# Designing an antibody Fv against Cas2

The target is the bacterial CRISPR-associated endoribonuclease Cas2.

Target sequence: MYVVVCYDIVSNRRRARLLKRLKGFLPHVQKSVFEGYVTDARLVELRAMIQREIDLEEDAVRVYHLCGRCIPATEVIGMGTYVEREDDQVV

Starting Fv, with each chain numbered sequentially: VH: EVQLVQSGAEVKKPGSSVKVSCKASGGSFSKYAISWVRQAPGQGLEWMGAIVPAPGLTNYAQKFQGRVTITADESTSTAYMELSSLRSEDTAVYYCAREHYGEDERGYWGQGTLVTVSS VL: NFMLTQPHSVSESPGKTVTISCTRSSGSIDNNFVQWYQQRPGSAPTTVIYEDDQRPSGVPDRFSGSIDSSSNSASLTISGLKTEDEADYYCQSELDGYLRAIFGGGTKLTVL

Modelled complex:
């Protein structure tokens, strides 16, 4: 499945930790945005990691789930790049 | 302060199973990963797997996949590691460890559980 | 799927400084947090550095951790070396961002 993770973290320390751990899950596409393909199992791991890292009273994280037809409708304006599926890149 | 207390030493025969417990006290249990790490005599540390008690999320090292089962009981704040089909090379001290992330800066290790596999 | 290589042993005199290296075989050392553990004979490991360079409460400030991207390595530095620092030291890297770990082979520190 394809997800977009956007975050607004109050603490600089918590934000830096979250950023580094998110790099193990998803491509980093903008300062506070990670997105890409994950399996159902990896999504469970991702949610658990986010809940562990953030302060539930101060911080906010949004996880958007894109449907199959919504992914190619995504527009990248400016200097960004599109995220490609790993196996699509190999072939 | 968090403490991890493990079950006592065990002597096992080849082909049997062992289940080691790790009771956490003095802190939050459910959201923090508990890892299992073993150390054979005179050898280094070897990661076996981990669990996050809520939601019961597990990962295992490939070497142990199919032989190790890690579980947790939130009501008793206890994690368990079960290793099956024991061999003599499974003789080791087995540690549980709770890693720290977020605002909690300390990692905690259990005292270790010696498991001896011999005929 | 990478290895962490540590020297097998290091030695140094009391009061001096020692650095223990931890070199990652593939991928960048910057991709995953590194922890350092101290283990005295007959004892469980204890954490001396977590998340690359953070020191737990109760660990003396003469222990420090660092990352060197150019050599693709992490380092544990112990200054003002004391005889009680004689122990085995392990680096550990997180893998895949969460719930997976790889340990280095360990380094025996002798204080002469």
């Amino acid at each position: 499945m394809y997800v977009v993770v956007c975050y607004d973290i109050v603490s600089n320390r918590r934000r830096a930790r979250l950023l580094k751990r998110l790099k193990g899950f998803l491509p980093h596409v903008q300062k506070s945005v990670f997105e890409g393909y994950v399996t159902d199992a990896r999504l469970v791991e991702l949610r658990a990691m986010i809940q562990r890292e953030i302060d539930l009273e101060e911080d906010a994280v949004r996880v958007y789930h894109l449907c199959g037809r919504c992914i190619p409708a995504t527009e990248v304006i400016g200097m960004g790049t599109y995220v490609e599926r790993e196996d699509d890149q190999v072939v | 302060e968090v403490q991890l207390v493990q079950s006592g030493a065990e002597v096992k025969k080849p082909g049997s199973s062992v289940k080691v417990s790790c009771k956490a006290s003095g802190g939050s249990f459910s959201k923090y990963a508990i890892s299992w790490v073993r150390q054979a005599p005179g050898q280094g540390l070897e990661w076996m797997g981990a669990i996050v008690p809520a939601p019961g999320l597990t990962n295992y090292a490939q070497k142990f996949q199919g032989r190790v089962t890690i579980t947790a009981d939130e009501s008793t704040s206890t994690a368990y590691m079960e290793l099956s089909s024991l061999r003599s090379e499974d003789t080791a001290v087995y540690y549980c460890a709770r890693e720290h992330y977020g605002e909690d800066e300390r990692g905690y290790w259990g005292q270790g559980t010696l498991v001896t596999v011999s005929s | 799927n990478f290895m962490l290589t540590q020297p097998h042993s290091v030695s140094e005199s009391p009061g001096k400084t020692v650095t223990i290296s931890c070199t990652r075989s593939s991928g960048s050392i910057d991709n995953n947090f590194v922890q350092w553990y101290q283990q005295r004979p007959g004892s469980a490991p204890t954490t001396v550095i977590y998340e690359d360079d953070q020191r737990p409460s109760g660990v003396p400030d003469r222990f420090s951790g660092s990352i060197d991207s150019s050599s693709n390595s992490a380092s544990l530095t112990i200054s003002g070396l004391k005889t009680e620092d004689e122990a085995d030291y392990y680096c550990q890297s997180e893998l895949d961002g969460y719930l997976r770990a790889i340990f280095g082979g360990g380094t025996k520190l002798t204080v002469l």

Every structure and outcome here is computed, and none is measured.

1. What does swapping L to V at heavy position 57 do? The variant is predicted to bind more weakly, so the starting design remains the incumbent, the best so far. Heavy L57, in CDR-H2, rests against target E45. Valine may be too short to keep that contact, but the variant cannot be placed reliably on the target.

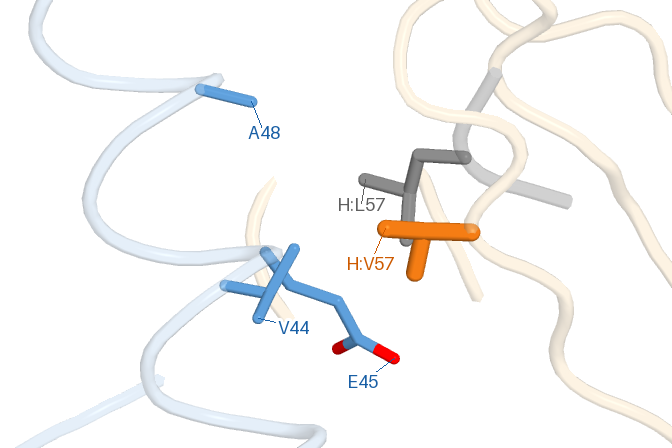
L to V at heavy position 57, with the old side chain gray, the new one orange, and target V44, E45 and A48 blue. Only one of the repeated predictions is pictured each time, with dashes for its possible hydrogen bonds; the text follows the consensus of the predictions, so the two can differ.

2. How does G to A at light position 97, in CDR-L3, fare? Predicted binding is weaker, and the swap is dropped. The glycine only grazes target G24 and F25. Even a methyl group may crowd this spot or change the loop's shape, though the variant's position is uncertain.

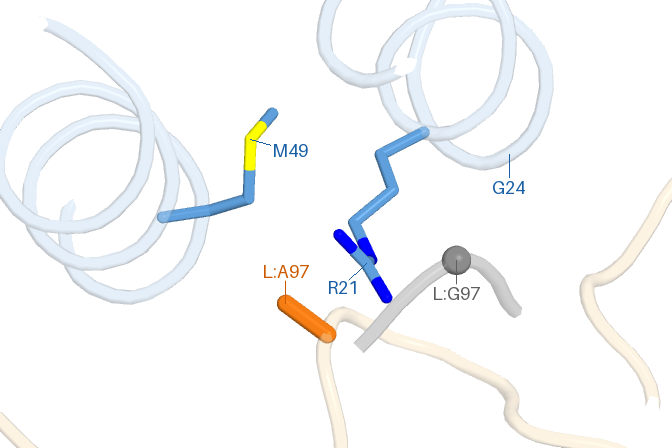
G to A at light position 97, laid onto the incumbent's pose, with target R21, G24 and M49.

3. What follows from pairing G to K at heavy position 102 with N to W at light position 31? The pair is predicted to bind more weakly and is discarded. Heavy G102 (CDR-H3) hydrogen-bonds through its backbone to target R17, while light N31 (CDR-L1) brushes target K20. Lysine may be repelled by this basic patch, or tryptophan may be too bulky. No dependable structure emerges, and neither swap can be singled out.

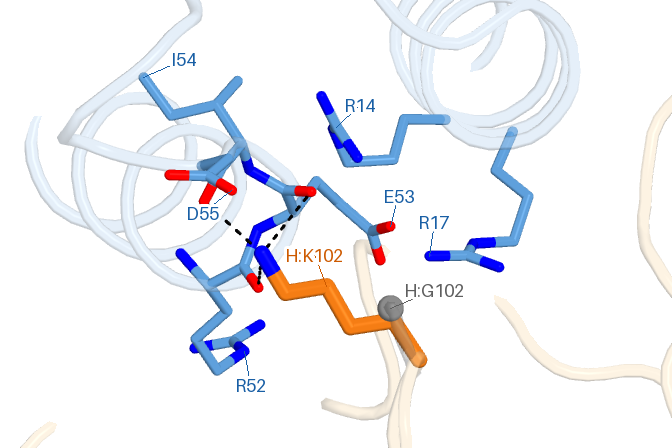
G to K at heavy position 102, with target R14, R17, R52, E53, I54 and D55.

4. What about Y to E at light position 98? Binding is predicted to weaken, so tyrosine stays. This CDR-L3 residue lies against target F25, A48, M49 and R52. The new contacts are uncertain, but a charged carboxylate is probably a poor substitute for a ring on this largely nonpolar patch.

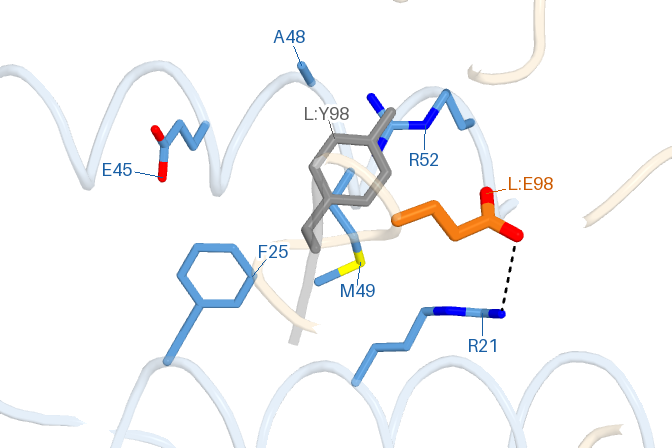
Y to E at light position 98, with target R21, F25, E45, A48, M49 and R52.

5. What happens with G to W at light position 97? This variant is predicted to bind far more weakly and is set aside. The glycine's faint contact with target G24 and F25 gives way to an unresolved arrangement. Tryptophan costs more than alanine, which suggests that room is scarce.

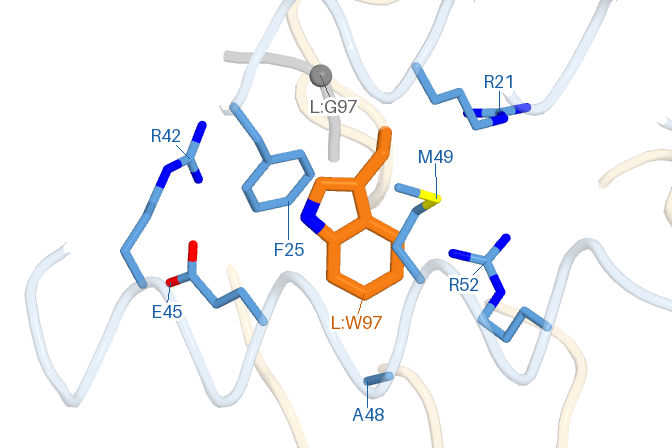
G to W at light position 97, with target R21, F25, R42, E45, A48, M49 and R52.

6. What comes of E to D at both heavy positions 99 and 103, in CDR-H3? The design is predicted to bind more tightly and becomes the incumbent. Heavy E99 hardly meets target R52, whereas D99 forms a salt bridge with it. Heavy D103 gives up the glutamate's salt bridges to target R13, R14 and R17 and finds no lasting partner. Elsewhere, light L99 settles against target E45. The gains may outweigh the lost bridges, but this step does not separate the swaps.

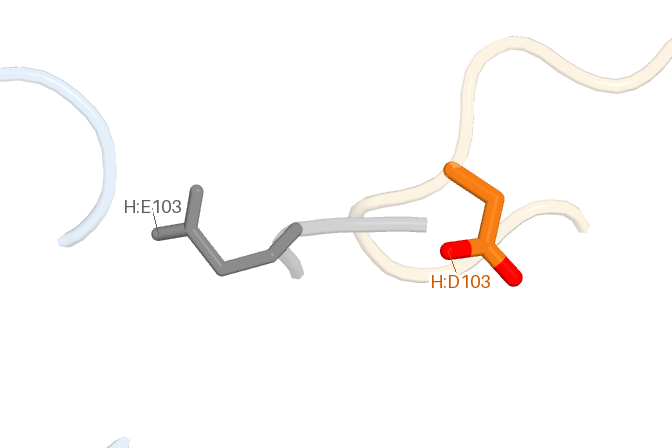
E to D at heavy position 103, with the old binder laid onto the new pose and no target residue near enough to draw.

7. How does D to P at light position 96 compare? Predicted binding tightens, and the proline is carried forward. The CDR-L3 aspartate pairs with target R42 but also sits near the like charge of target E45. Proline instead leans on target V90. Light G97 gains a backbone-to-backbone hydrogen bond with target G24, heavy N59 bonds to target E45, and light E51 bridges to target R17, while light L99 loses its contact with target E45. Charge relief and a stiffer loop may both contribute.

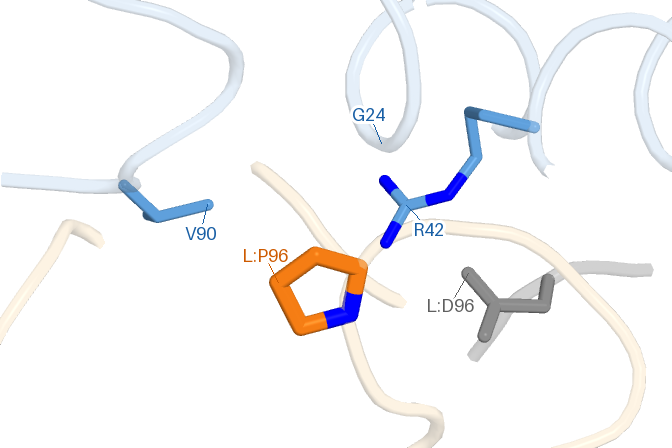
D to P at light position 96, with the old binder laid onto the new pose beside target G24, R42 and V90.

8. What is the effect of N to R at heavy position 59, in CDR-H2? The variant is predicted to bind more weakly, so asparagine stays. Its hydrogen bond to target E45 becomes a salt bridge with added packing. However, the backbone hydrogen bonds from light G97 to target G24 and from light Y98 to target E45 disappear. The longer side chain may win its charge pair by unseating CDR-L3.

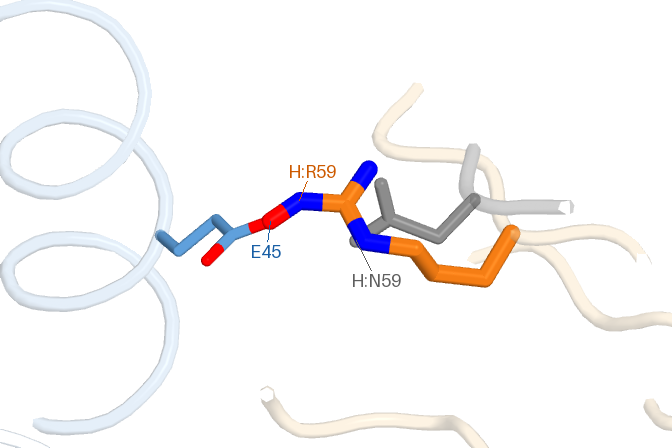
N to R at heavy position 59, with target E45.

9. Where does D to Q at light position 52 lead? It gives weaker predicted binding, and the incumbent stands. The CDR-L2 aspartate forms a salt bridge with target K20, which neutral glutamine only skims. Light E51 also loses its bridge to target R21, and light G97 and Y98 lose their backbone bonds. A new backbone bond from heavy G102 to target R13 apparently cannot compensate.

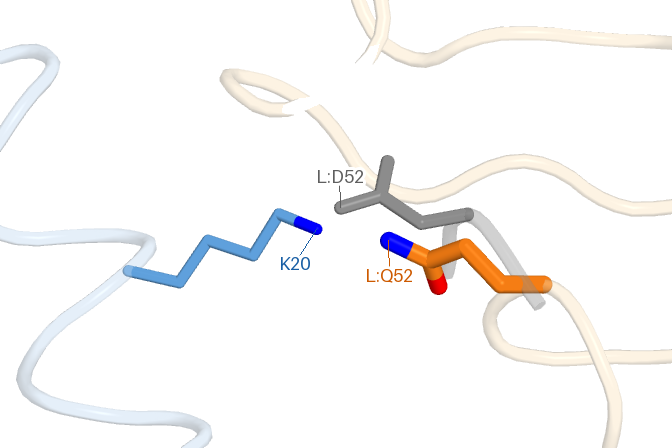
D to Q at light position 52, with target K20.

10. What does P to V at light position 96 do? The design is predicted to bind more weakly, so proline is retained. Contact shifts from target V90 to E45, and light Y98 gains a hydrogen bond to the backbone of target A48. Meanwhile, heavy K31 and V52 lose hold of target R52, and heavy N59 of target E45. Since valine is also uncharged, proline's advantage over it probably lies in loop shape.

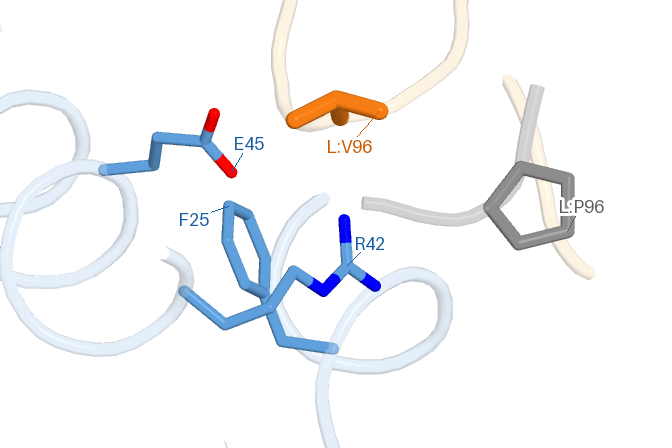
P to V at light position 96, with the old binder laid onto the new pose beside target F25, R42 and E45.

11. How do G to L at heavy position 102 and G to S at light position 97 fare together? Predicted binding is far weaker, and neither is kept. In the incumbent, heavy G102 grazes target R17 and light G97 bonds to the backbone of target G24. The variant has no trustworthy placement. Earlier steps cast suspicion on the serine, but the leucine may also matter.

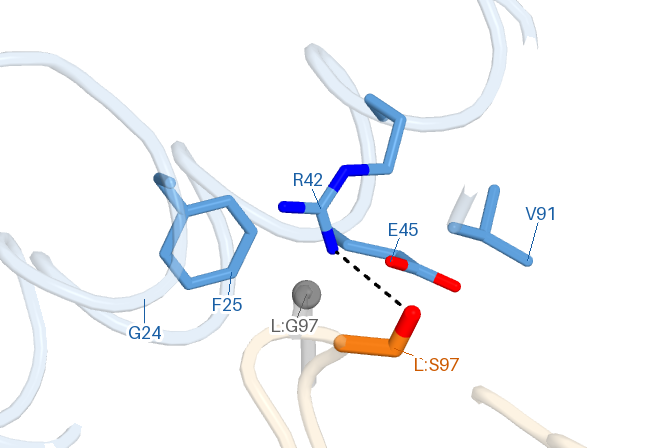
G to S at light position 97, with target G24, F25, R42, E45 and V91.

12. What about G to L at light position 97? The variant is predicted to bind far more weakly, and glycine stays. Leucine loses the backbone bond to target G24 and merely brushes target R42, while light Y98 loses its backbone bond to target E45. Every replacement tried fits the inference that this turn needs glycine's small size or backbone freedom.

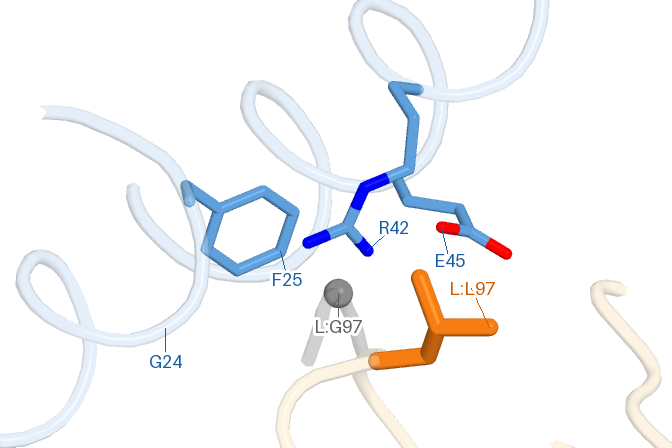
G to L at light position 97, with target G24, F25, R42 and E45.

13. What follows from Q to E at light position 54, in CDR-L2? Predicted binding is about the same, so the incumbent stays. Glutamine rests against target R13, whereas glutamate scarcely reaches it, and light E51 loses its salt bridge to that arginine. A nearby opposite charge does not guarantee a useful pair.

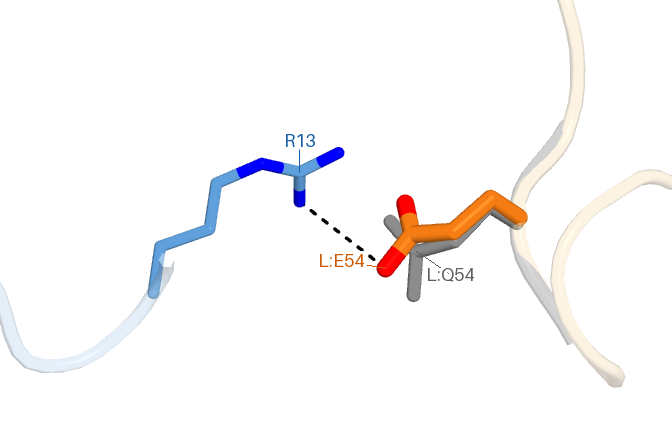
Q to E at light position 54, with target R13.

14. How does S to R at light position 28, in CDR-L1, compare? It leaves predicted binding essentially unchanged and is not adopted. Neither residue holds a steady contact with the target. Light D30 gains a salt bridge to target K23, with no evident net benefit.

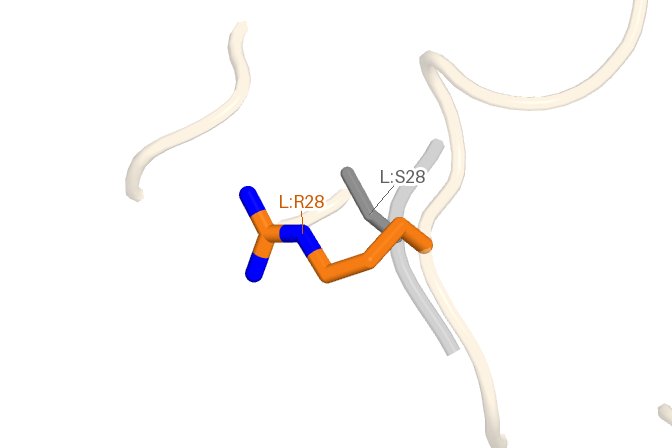
S to R at light position 28, with no target residue near enough to draw.

15. What happens with Y to V at light position 98? Binding is predicted to be far weaker, and the swap is dropped. The incumbent's tyrosine nestles against target F25, E45, M49 and R52, with a backbone hydrogen bond to E45 and a hydrogen bond to R52. Valine only skims target F25 and E45. Together with step 4, this suggests that the site needs the ring's reach and broad surface.

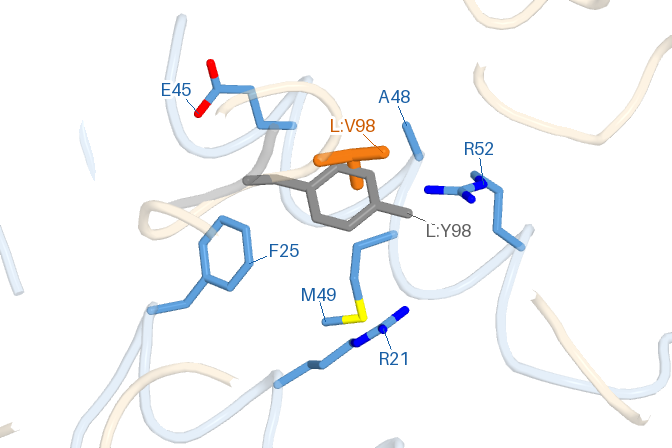
Y to V at light position 98, with target R21, F25, E45, A48, M49 and R52.

16. What comes of Y to S at heavy position 101 with S to P at light position 28? The pair is predicted to bind more weakly and is discarded. Heavy Y101, in CDR-H3, lies against target R52. Serine loses that contact, and heavy D99 loses its salt bridge to the same arginine. Light position 28 has no lasting contact either way, so the missing ring is the likelier cause, though it is not tested alone.

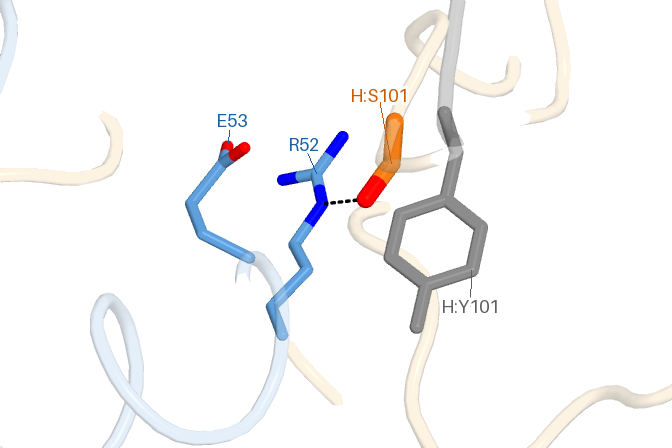
Y to S at heavy position 101, with target R52 and E53.

17. What does P to V at heavy position 55 do? The variant is predicted to bind more tightly and becomes the incumbent. The CDR-H2 proline makes no steady target contact, whereas valine fits against target A48 and Q51. Its small, branched side chain plausibly adds nonpolar packing along the helix.

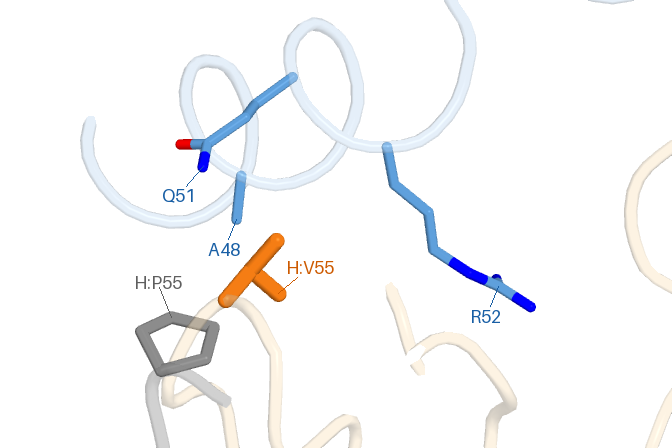
P to V at heavy position 55, with target A48, Q51 and R52.

The best design overall combines P to V at heavy position 55, E to D at heavy positions 99 and 103, and D to P at light position 96. It is predicted to bind far more tightly than the start, with moderate confidence in its modelled interface.

Final sequence: VH: EVQLVQSGAEVKKPGSSVKVSCKASGGSFSKYAISWVRQAPGQGLEWMGAIVPAVGLTNYAQKFQGRVTITADESTSTAYMELSSLRSEDTAVYYCARDHYGDDERGYWGQGTLVTVSS VL: NFMLTQPHSVSESPGKTVTISCTRSSGSIDNNFVQWYQQRPGSAPTTVIYEDDQRPSGVPDRFSGSIDSSSNSASLTISGLKTEDEADYYCQSELPGYLRAIFGGGTKLTVL

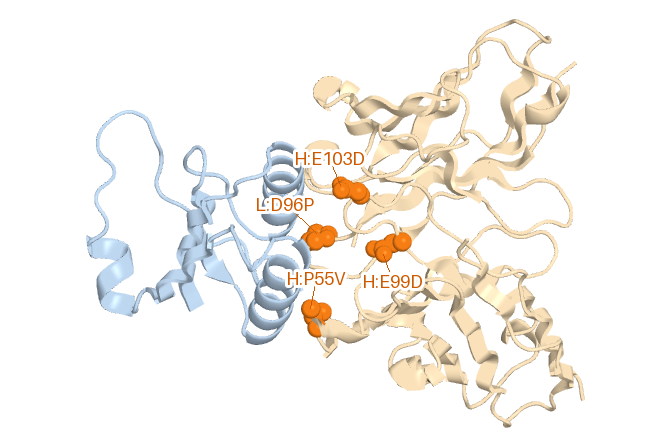
The final complex, with the target pale blue, the binder pale orange and side chains that differ from the start as orange spheres.

What does Cas2 want from a binder? The predictions favor acidic residues facing its basic patch. Light E51 pairs with target R13, R17 and R21, light D52 with target K20, and light E94 with target R21, while aromatic light F33 lies across the patch. In CDR-L3, they favor proline at light position 96, glycine at 97 against the backbone of target G24, and tyrosine at 98 reaching target R21, F25, M49 and R52.

On the heavy chain, they favor surrounding target R52 with acidic D99, aromatic Y101, nonpolar V52 and the backbone of K31. Nonpolar heavy V55 and L57 cover target A48, and neutral, polar heavy N59 bonds to target E45.

The predictions argue against replacing light G97, removing the ring of light Y98, neutralizing light D52 or shortening heavy L57. Larger residues at heavy position 102 are suspect, though tried only in pairs. Added charge needs care too, since a new salt bridge can come at the expense of the backbone bonds that appear to seat CDR-L3.